Researcher: The target is a DUF721 domain-containing protein from Bacteroidota, possibly just one domain of it: MRKEHIQPIGDILKEYLKVFRLQSKIDETTLITSWKQVLGPSINSYTRDLSIRNKILYVSLTSSALRNELMLMRTRLIKELNDVVGTDVIEDIKFR

The starting nanobody, numbered sequentially along its chain, is: QVQLVESGGGLVQPGGSLRLSCAASGSTFRRYIEGWYRQAPGEQRESVASMNLFGFADYADSVKGRFTISRDNAKNTVALQMNSLKPEDTAVYYCHADSWRNGREIDYWGQGTQVTVSS

Modelled complex:
């Protein structure tokens, strides 16, 4: 019978944190890739860049009129984008 | 077990109007893009009008200014008001919903309703 290795508690915690961190990055990617789906093809065509840093979604748009309209509904955008993923991925959106 | 059911199709004279309605029923799902596609015999299915959760609408160039999409969230319906109809608008019109759930994209389609514009 093979002798099983005993993992120190610290190693178990490191592995748990690695999985949690990977899931967080997956959630961020899911939110970003869902943008076209949530906003539709027209708004997506005006979107130059999307990135997430420190729970803030940064959105770069090619239309200042569209940017102003989306700024008025920022709270709703945050809610609906997080709902697509099923977790609170972002806390704020900043338009550039 | 989600069903989309269209209604309101029919025969109408050129210049006339029709209002299509699409009701969603069955298991709960969140619809992020709702809209209408159409397909004439021998042609590819094309997008006609769509609306996102926030009320932004997109229209095909051929129908812009004549068709209006609207949504009634309380009744869980989406409608297409079609004015100034032309013979080239003749097609089967399909209700469509694009959903996103736990990282998965899901498309739902109705059975279609015939719209015929003829004198």
């Amino acid at each position: 019978m093979r002798k099983e290795h005993i993992q120190p508690i610290g190693d178990i915690l490191k592995e748990y944190l690695k999985v949690f961190r990977l899931q967080s990055k997956i959630d961020e990617t899911t939110l970003i890739t869902s943008w076209k789906q949530v906003l539709g093809p027209s708004i997506n065509s005006y979107t130059r860049d999307l990135s997430i840093r420190n729970k803030i979604l940064y959105v770069s748009l090619t239309s200042s009129a569209l940017r102003n309209e989306l700024m008025l509904m920022r709270t709703r955008l945050i809610k609906e984008l997080n709902d697509v993923v099923g977790t609170d991925v972002i806390e704020d959106i900043k338009f550039r | 077990q989600v069903q989309l059911v269209e209604s309101g199709g029919g025969l109408v004279q050129p210049g006339g109007s029709l209002r299509l309605s699409c009701a969603a029923s069955g298991s709960t799902f969140r619809r992020y893009i709702e809209g209408w596609y159409r397909q004439a015999p021998g042609e590819q299915r094309e997008s006609v009008a769509s609306m996102n959760l926030f009320g932004f609408a997109d229209y095909a160039d051929s129908v812009k200014g004549r068709f209006t999409i609207s949504r009634d969230n309380a009744k869980n319906t989406v409608a297409l008001q079609m004015n100034s109809l032309k013979p080239e608008d003749t097609a089967v019109y399909y209700c469509h919903a694009d959903s996103w759930r736990n990282g998965r994209e899901i498309d739902y389609w109705g059975q279609g309703t015939q719209v015929t514009v003829s004198s």

Modeller: All structures and binding outcomes here are computed predictions, not laboratory measurements.

Researcher: Does I33→R/W100→F reduce the binder's affinity for the target?

Modeller: No, predicted affinity increases, making this the best design so far. In CDR1, I33 rests against the target's Q37, whereas arginine hydrogen-bonds to that residue's backbone and reaches G40. In CDR3, the smaller F100 keeps tryptophan's contacts with target S34, Q37 and V84 and adds V38. Either mutation could be responsible.

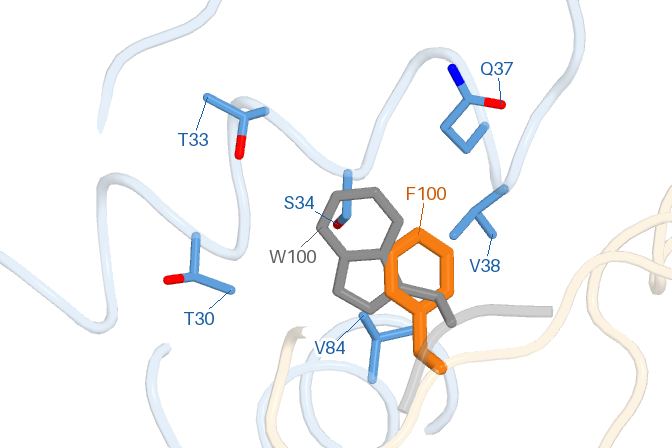
W100→F near target S34, Q37, V38 and V84, with the old side chain gray, the new one orange and target residues blue. Dashes in these pictures mark polar contacts in a single prediction; some don't hold up in repeat predictions, and the text doesn't count them.

Researcher: How would Y32→F/G103→T change the interaction?

Modeller: It is predicted to weaken it. In CDR1, residue 32 keeps target V38 but trades V84 for Q37. In CDR3, glycine's backbone hydrogen bond to target V84 disappears, and threonine only grazes V85. The binder's F100 also loses much of its packing, so the CDR3 loop may be displaced.

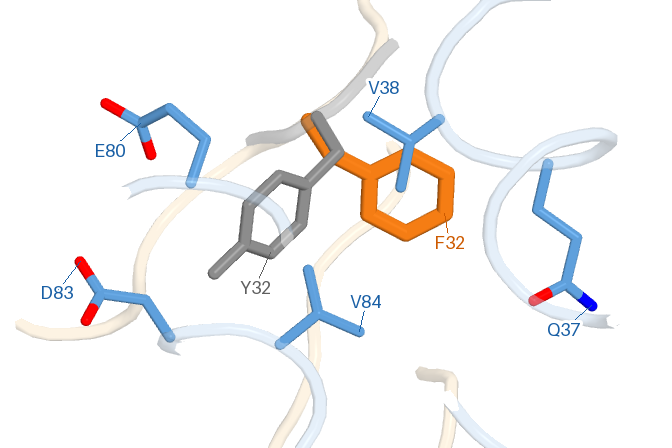
Y32→F with target Q37, V38, E80 and V84.

Researcher: Would the D58→E/D98→E variant bind less well than the best design so far?

Modeller: Yes, much less well in the prediction. Like aspartate, E58 in CDR2 lies against target P41 and S42 and hydrogen-bonds to the S42 backbone. Residue 98 in CDR3 brushes target Q37 either way. These unchanged contacts don't explain the drop.

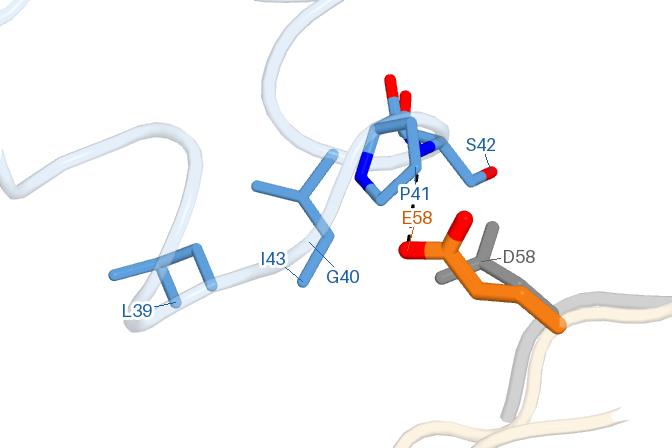
D58→E with target P41 and S42.

Researcher: Does R33→W reduce affinity?

Modeller: Yes, predicted affinity falls sharply. Tryptophan keeps the hydrogen bond to the target's Q37 backbone and the G40 contact, and adds L39. However, binder N52 stops packing against L39, and F100 leaves target S34. The rigid ring may crowd its neighbours where a flexible arginine fits.

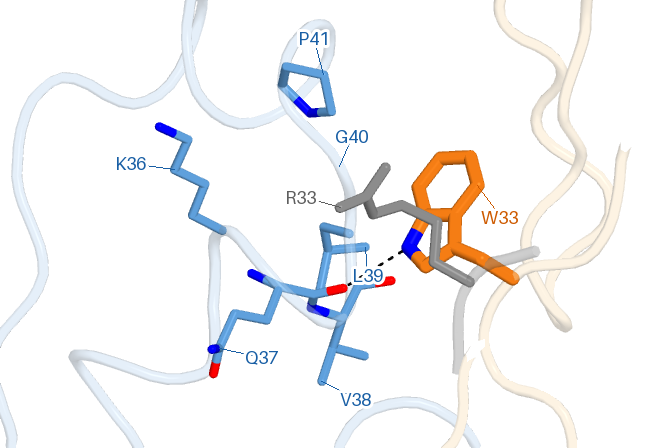
R33→W with target Q37, L39 and G40.

Researcher: How would F29→V/E105→Q change the interaction?

Modeller: It is expected to strengthen it, and this becomes the best design so far. Neither residue at CDR1 position 29 touches the target consistently. In CDR3, glutamate only skims target Q37, while neutral glutamine settles against it. That could account for the gain, though position 29 may act indirectly.

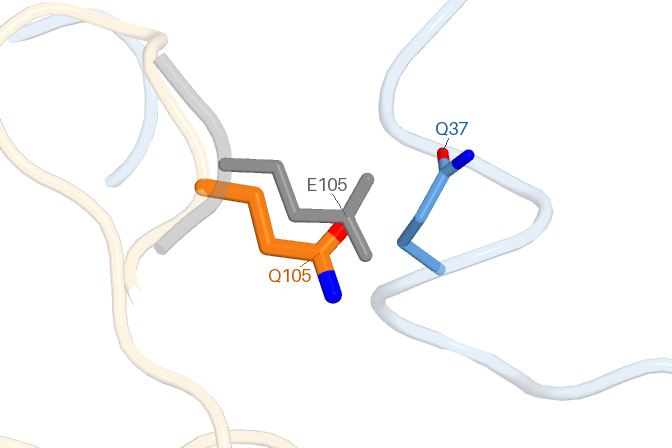
E105→Q with target Q37.

Researcher: Would R30→G/Q105→D bind less well than that design?

Modeller: Yes, the prediction is less well. In CDR1, R30 forms a salt bridge with target E80, despite the like-charged K79 nearby. Glycine gives that up and makes a backbone hydrogen bond to target R76, while D105 lets go of Q37. Binder Y32 and R33 lose packing too, and new salt bridges from binder R101 to target E80 and D83 apparently don't compensate.

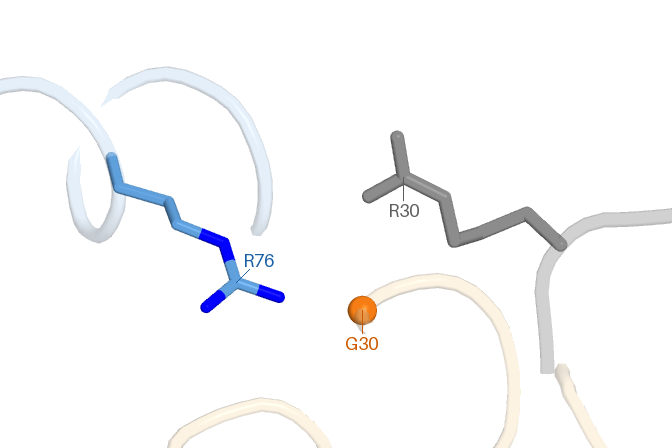
R30→G near target R76, with the old binder laid onto the new pose.

Researcher: Does D58→N reduce affinity?

Modeller: Yes, predicted affinity drops steeply, and no reliable bound arrangement emerges. Asparagine is nearly aspartate's size but uncharged. Target S42 lies near the start of a helix, where exposed backbone NH groups often welcome a carboxylate, so the charge may matter here.

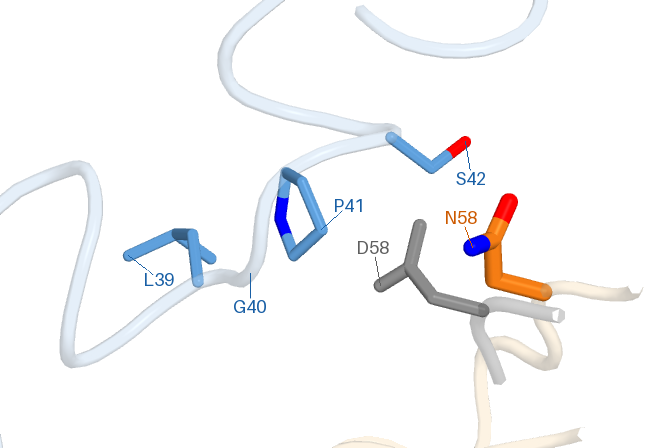
D58→N with target G40, P41 and S42.

Researcher: How would N52→H/N102→S change the interaction?

Modeller: It would weaken it greatly in the prediction, leaving the binder's placement uncertain. In CDR2, N52 sits against target L39 and hydrogen-bonds to its backbone, whereas N102 in CDR3 only brushes target V84 and V85. That makes position 52 the likelier cause, but there are no trustworthy new contacts to compare.

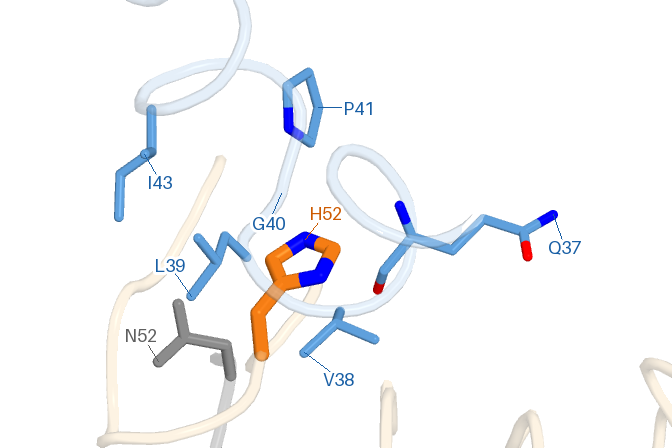
N52→H with target V38, L39 and G40.

Researcher: Would N52→S/G103→T bind less well than the best design so far?

Modeller: Yes, it is predicted to bind far less well. Serine still touches target L39 but lacks the hydrogen bond, perhaps being too short. Threonine again loses the backbone bond to target V84, this time lying against T30, and binder F100 leaves V38. Either lost bond could contribute.

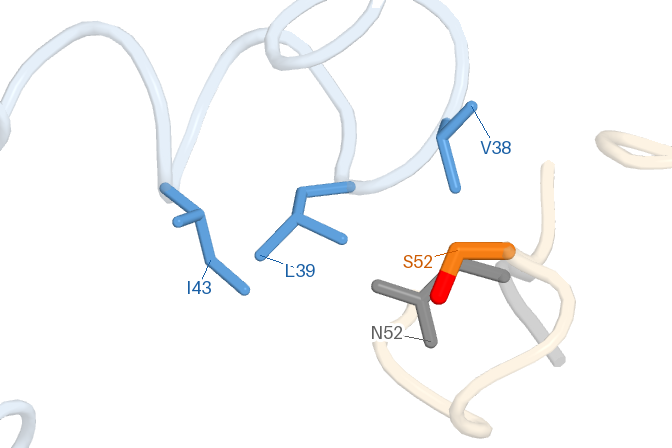
N52→S with target V38, L39 and I43.

Researcher: Does D58→H reduce affinity?

Modeller: Yes, computed affinity decreases greatly. Histidine keeps the packing against target P41 and S42 and still hydrogen-bonds to S42, though no longer to its backbone. Binder R33 also loses packing with target Q37. With the glutamate and asparagine variants, this suggests that position 58 needs both aspartate's charge and its short reach.

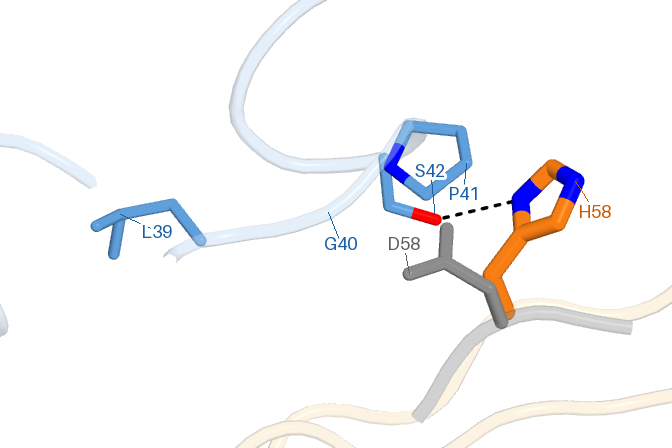
D58→H with target P41 and S42.

Researcher: How would G103→E change the interaction?

Modeller: It is expected to weaken it substantially. The backbone bond to target V84 goes, glutamate ends up near the target's negatively charged D27, and binder R33 loses packing with Q37, V38 and G40. Since both threonine variants also lose the V84 bond, the loop probably depends on glycine's small size or backbone freedom.

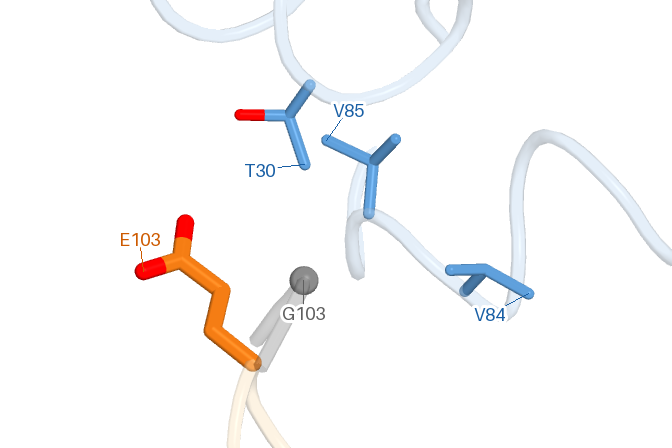
G103→E with target T30, V84 and V85.

Researcher: Would Y32→L bind less well than the best design so far?

Modeller: Yes, far less well, as modelled. Tyrosine now spans target V38, E80 and V84, but leucine reaches only V84, and the neighbouring R33 loses its packing. The long aromatic side chain appears to bridge two target helices. The earlier phenylalanine variant hints that the hydroxyl helps too, although it also carries G103→T.

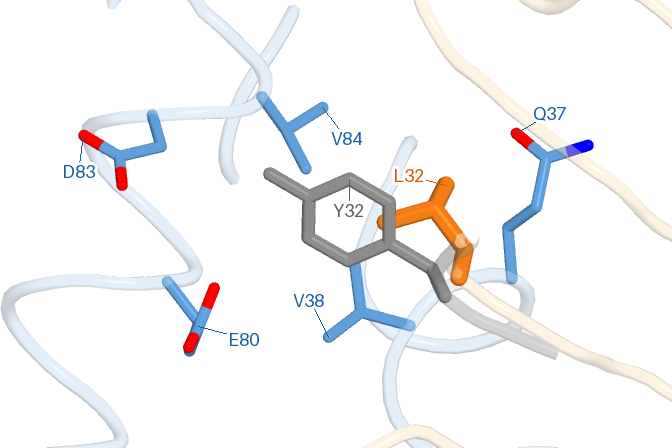
Y32→L with target V38, E80 and V84.

Researcher: Does F54→G/D98→G reduce affinity?

Modeller: Yes, predicted affinity falls a long way. In CDR2, F54 nestles among target L39, M73, R76, L77 and E80, while glycine merely grazes M73. Residue 98 loses only a faint touch on target Q37. Contacts shift elsewhere, with binder R33 again losing its packing. Emptying the largely hydrophobic site around F54 is probably the main cost.

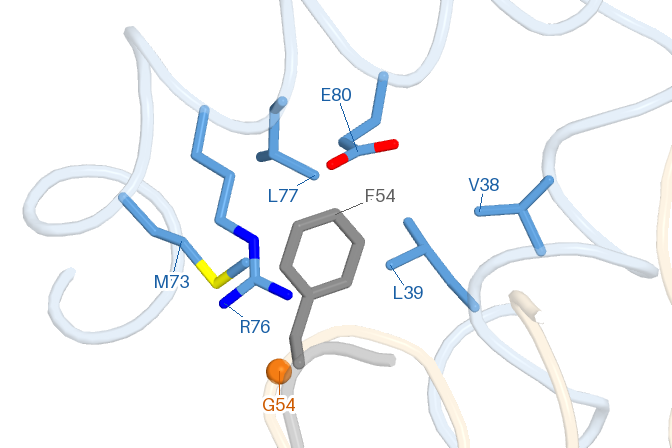
F54→G with target L39, M73, R76, L77 and E80.

Researcher: How would L53→Q change the interaction?

Modeller: It is predicted to weaken it. This CDR2 residue keeps its backbone hydrogen bond to target R76 and its packing against E80, and binder R30 even gains a salt bridge with target D83. The contacts don't account for the decline, though a polar amide may be costlier to shield from water than leucine.

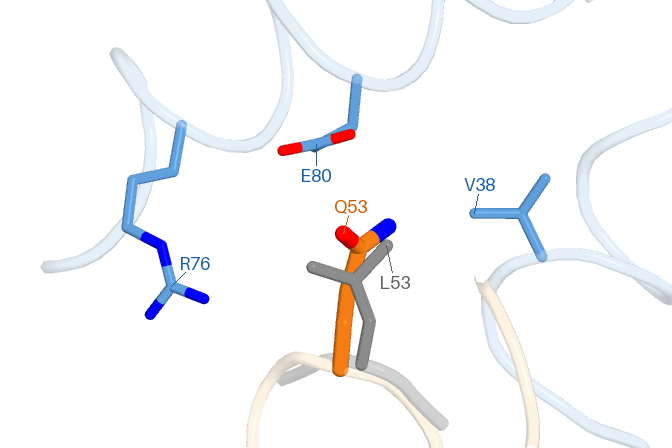
L53→Q with target V38, R76 and E80.

Researcher: Would L53→I bind less well than the best design so far?

Modeller: No, it is predicted to bind better, and it becomes the best design so far. Isoleucine retains the same contacts with target R76 and E80, while binder R30 now packs against E80 as well. It stays hydrophobic, and its branching near the backbone may steady the loop.

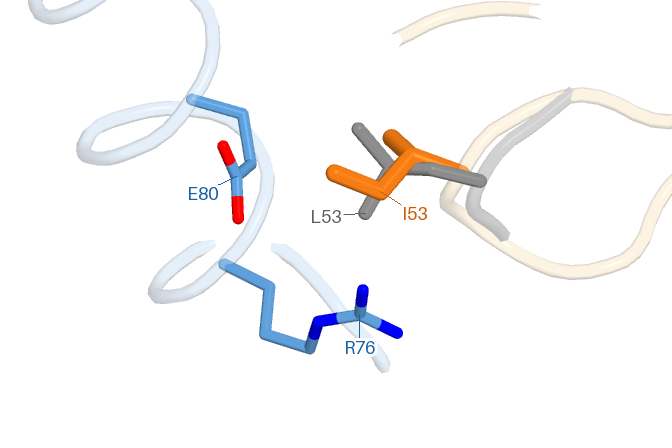
L53→I with target R76 and E80.

Researcher: Does R30→K/D98→T reduce affinity?

Modeller: No, predicted affinity increases, so both mutations carry forward. Lysine keeps arginine's packing and salt bridge with target E80 and adds a bridge to D83, though the like-charged K79 remains close. Threonine drops aspartate's slight contact with target Q37. The extra bridge may help, but R30 also reaches D83 in several poorer variants, and neither mutation appears alone.

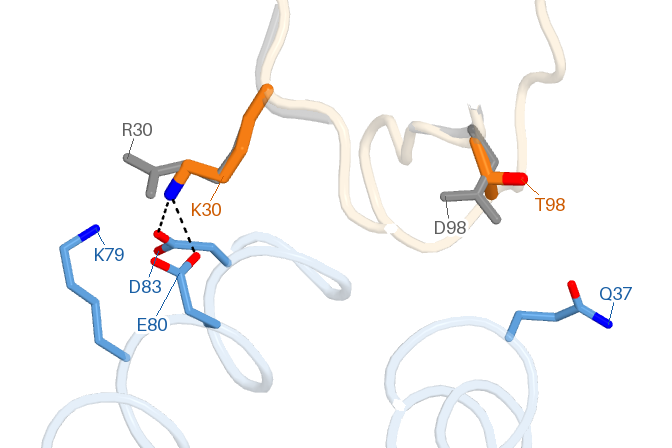
R30→K/D98→T with target Q37, K79, E80 and D83.

Researcher: How would Q105→S change the interaction?

Modeller: It likely wouldn't change it, according to the prediction. Serine replaces glutamine's packing against target Q37 with a hydrogen bond, while binder F100 loses contact with target S34. The gains and losses may cancel, and Q105 stays.

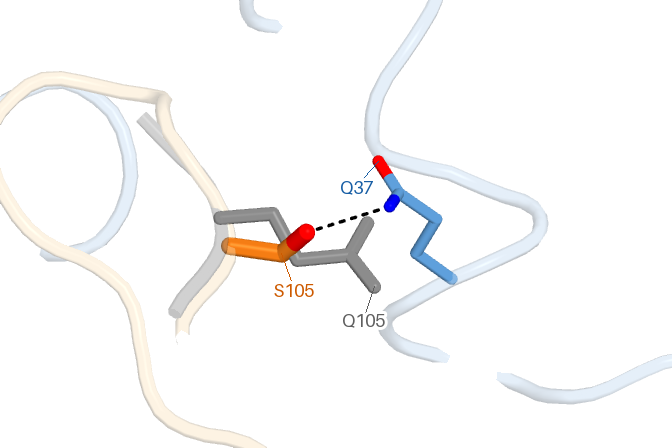
Q105→S with target Q37.

Researcher: Which design is best overall?

Modeller: The one carrying F29→V/R30→K/I33→R/L53→I/D98→T/W100→F/E105→Q. It is predicted to bind far better than the starting nanobody, with a confidently modelled interface. Its sequence is: QVQLVESGGGLVQPGGSLRLSCAASGSTVKRYREGWYRQAPGEQRESVASMNIFGFADYADSVKGRFTISRDNAKNTVALQMNSLKPEDTAVYYCHATSFRNGRQIDYWGQGTQVTVSS

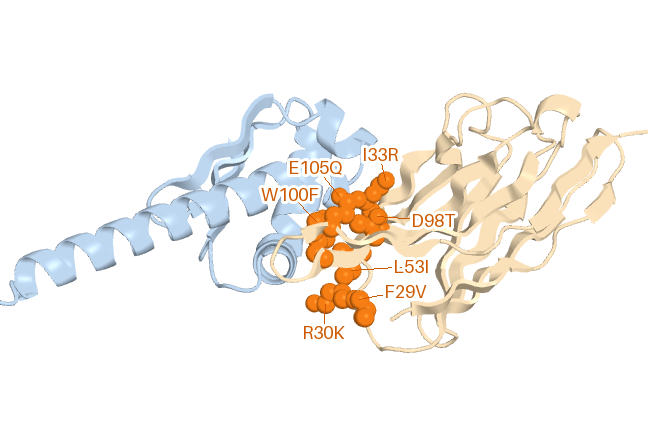
The final complex, with the target pale blue, the binder pale orange and side chains that differ from the start as orange spheres.

Researcher: What does this target want from a binder?

Modeller: The predictions favor aromatic side chains against its helices. Binder F54 fills the site around target L39, M73 and L77, Y32 spans V38, E80 and V84, and F100 covers S34, V38 and V84. Binder F56, never varied, lies against target I43, E69, L70 and M73.

They also favor hydrogen bonds to the target's backbone: binder R33 to Q37, N52 to L39, D58 to S42 and G103 to V84. Around these, the preferred choices are lysine at binder position 30, facing the target's acidic E80 and D83, hydrophobic isoleucine at 53, and neutral glutamine or serine at 105.

The predictions argue against shrinking binder Y32 or F54, putting tryptophan at 33 or glutamine at 53, and giving G103 a side chain. Replacing N52 also looks risky, though it only changes alongside other mutations. At D58, even near-identical asparagine is predicted to bind far worse.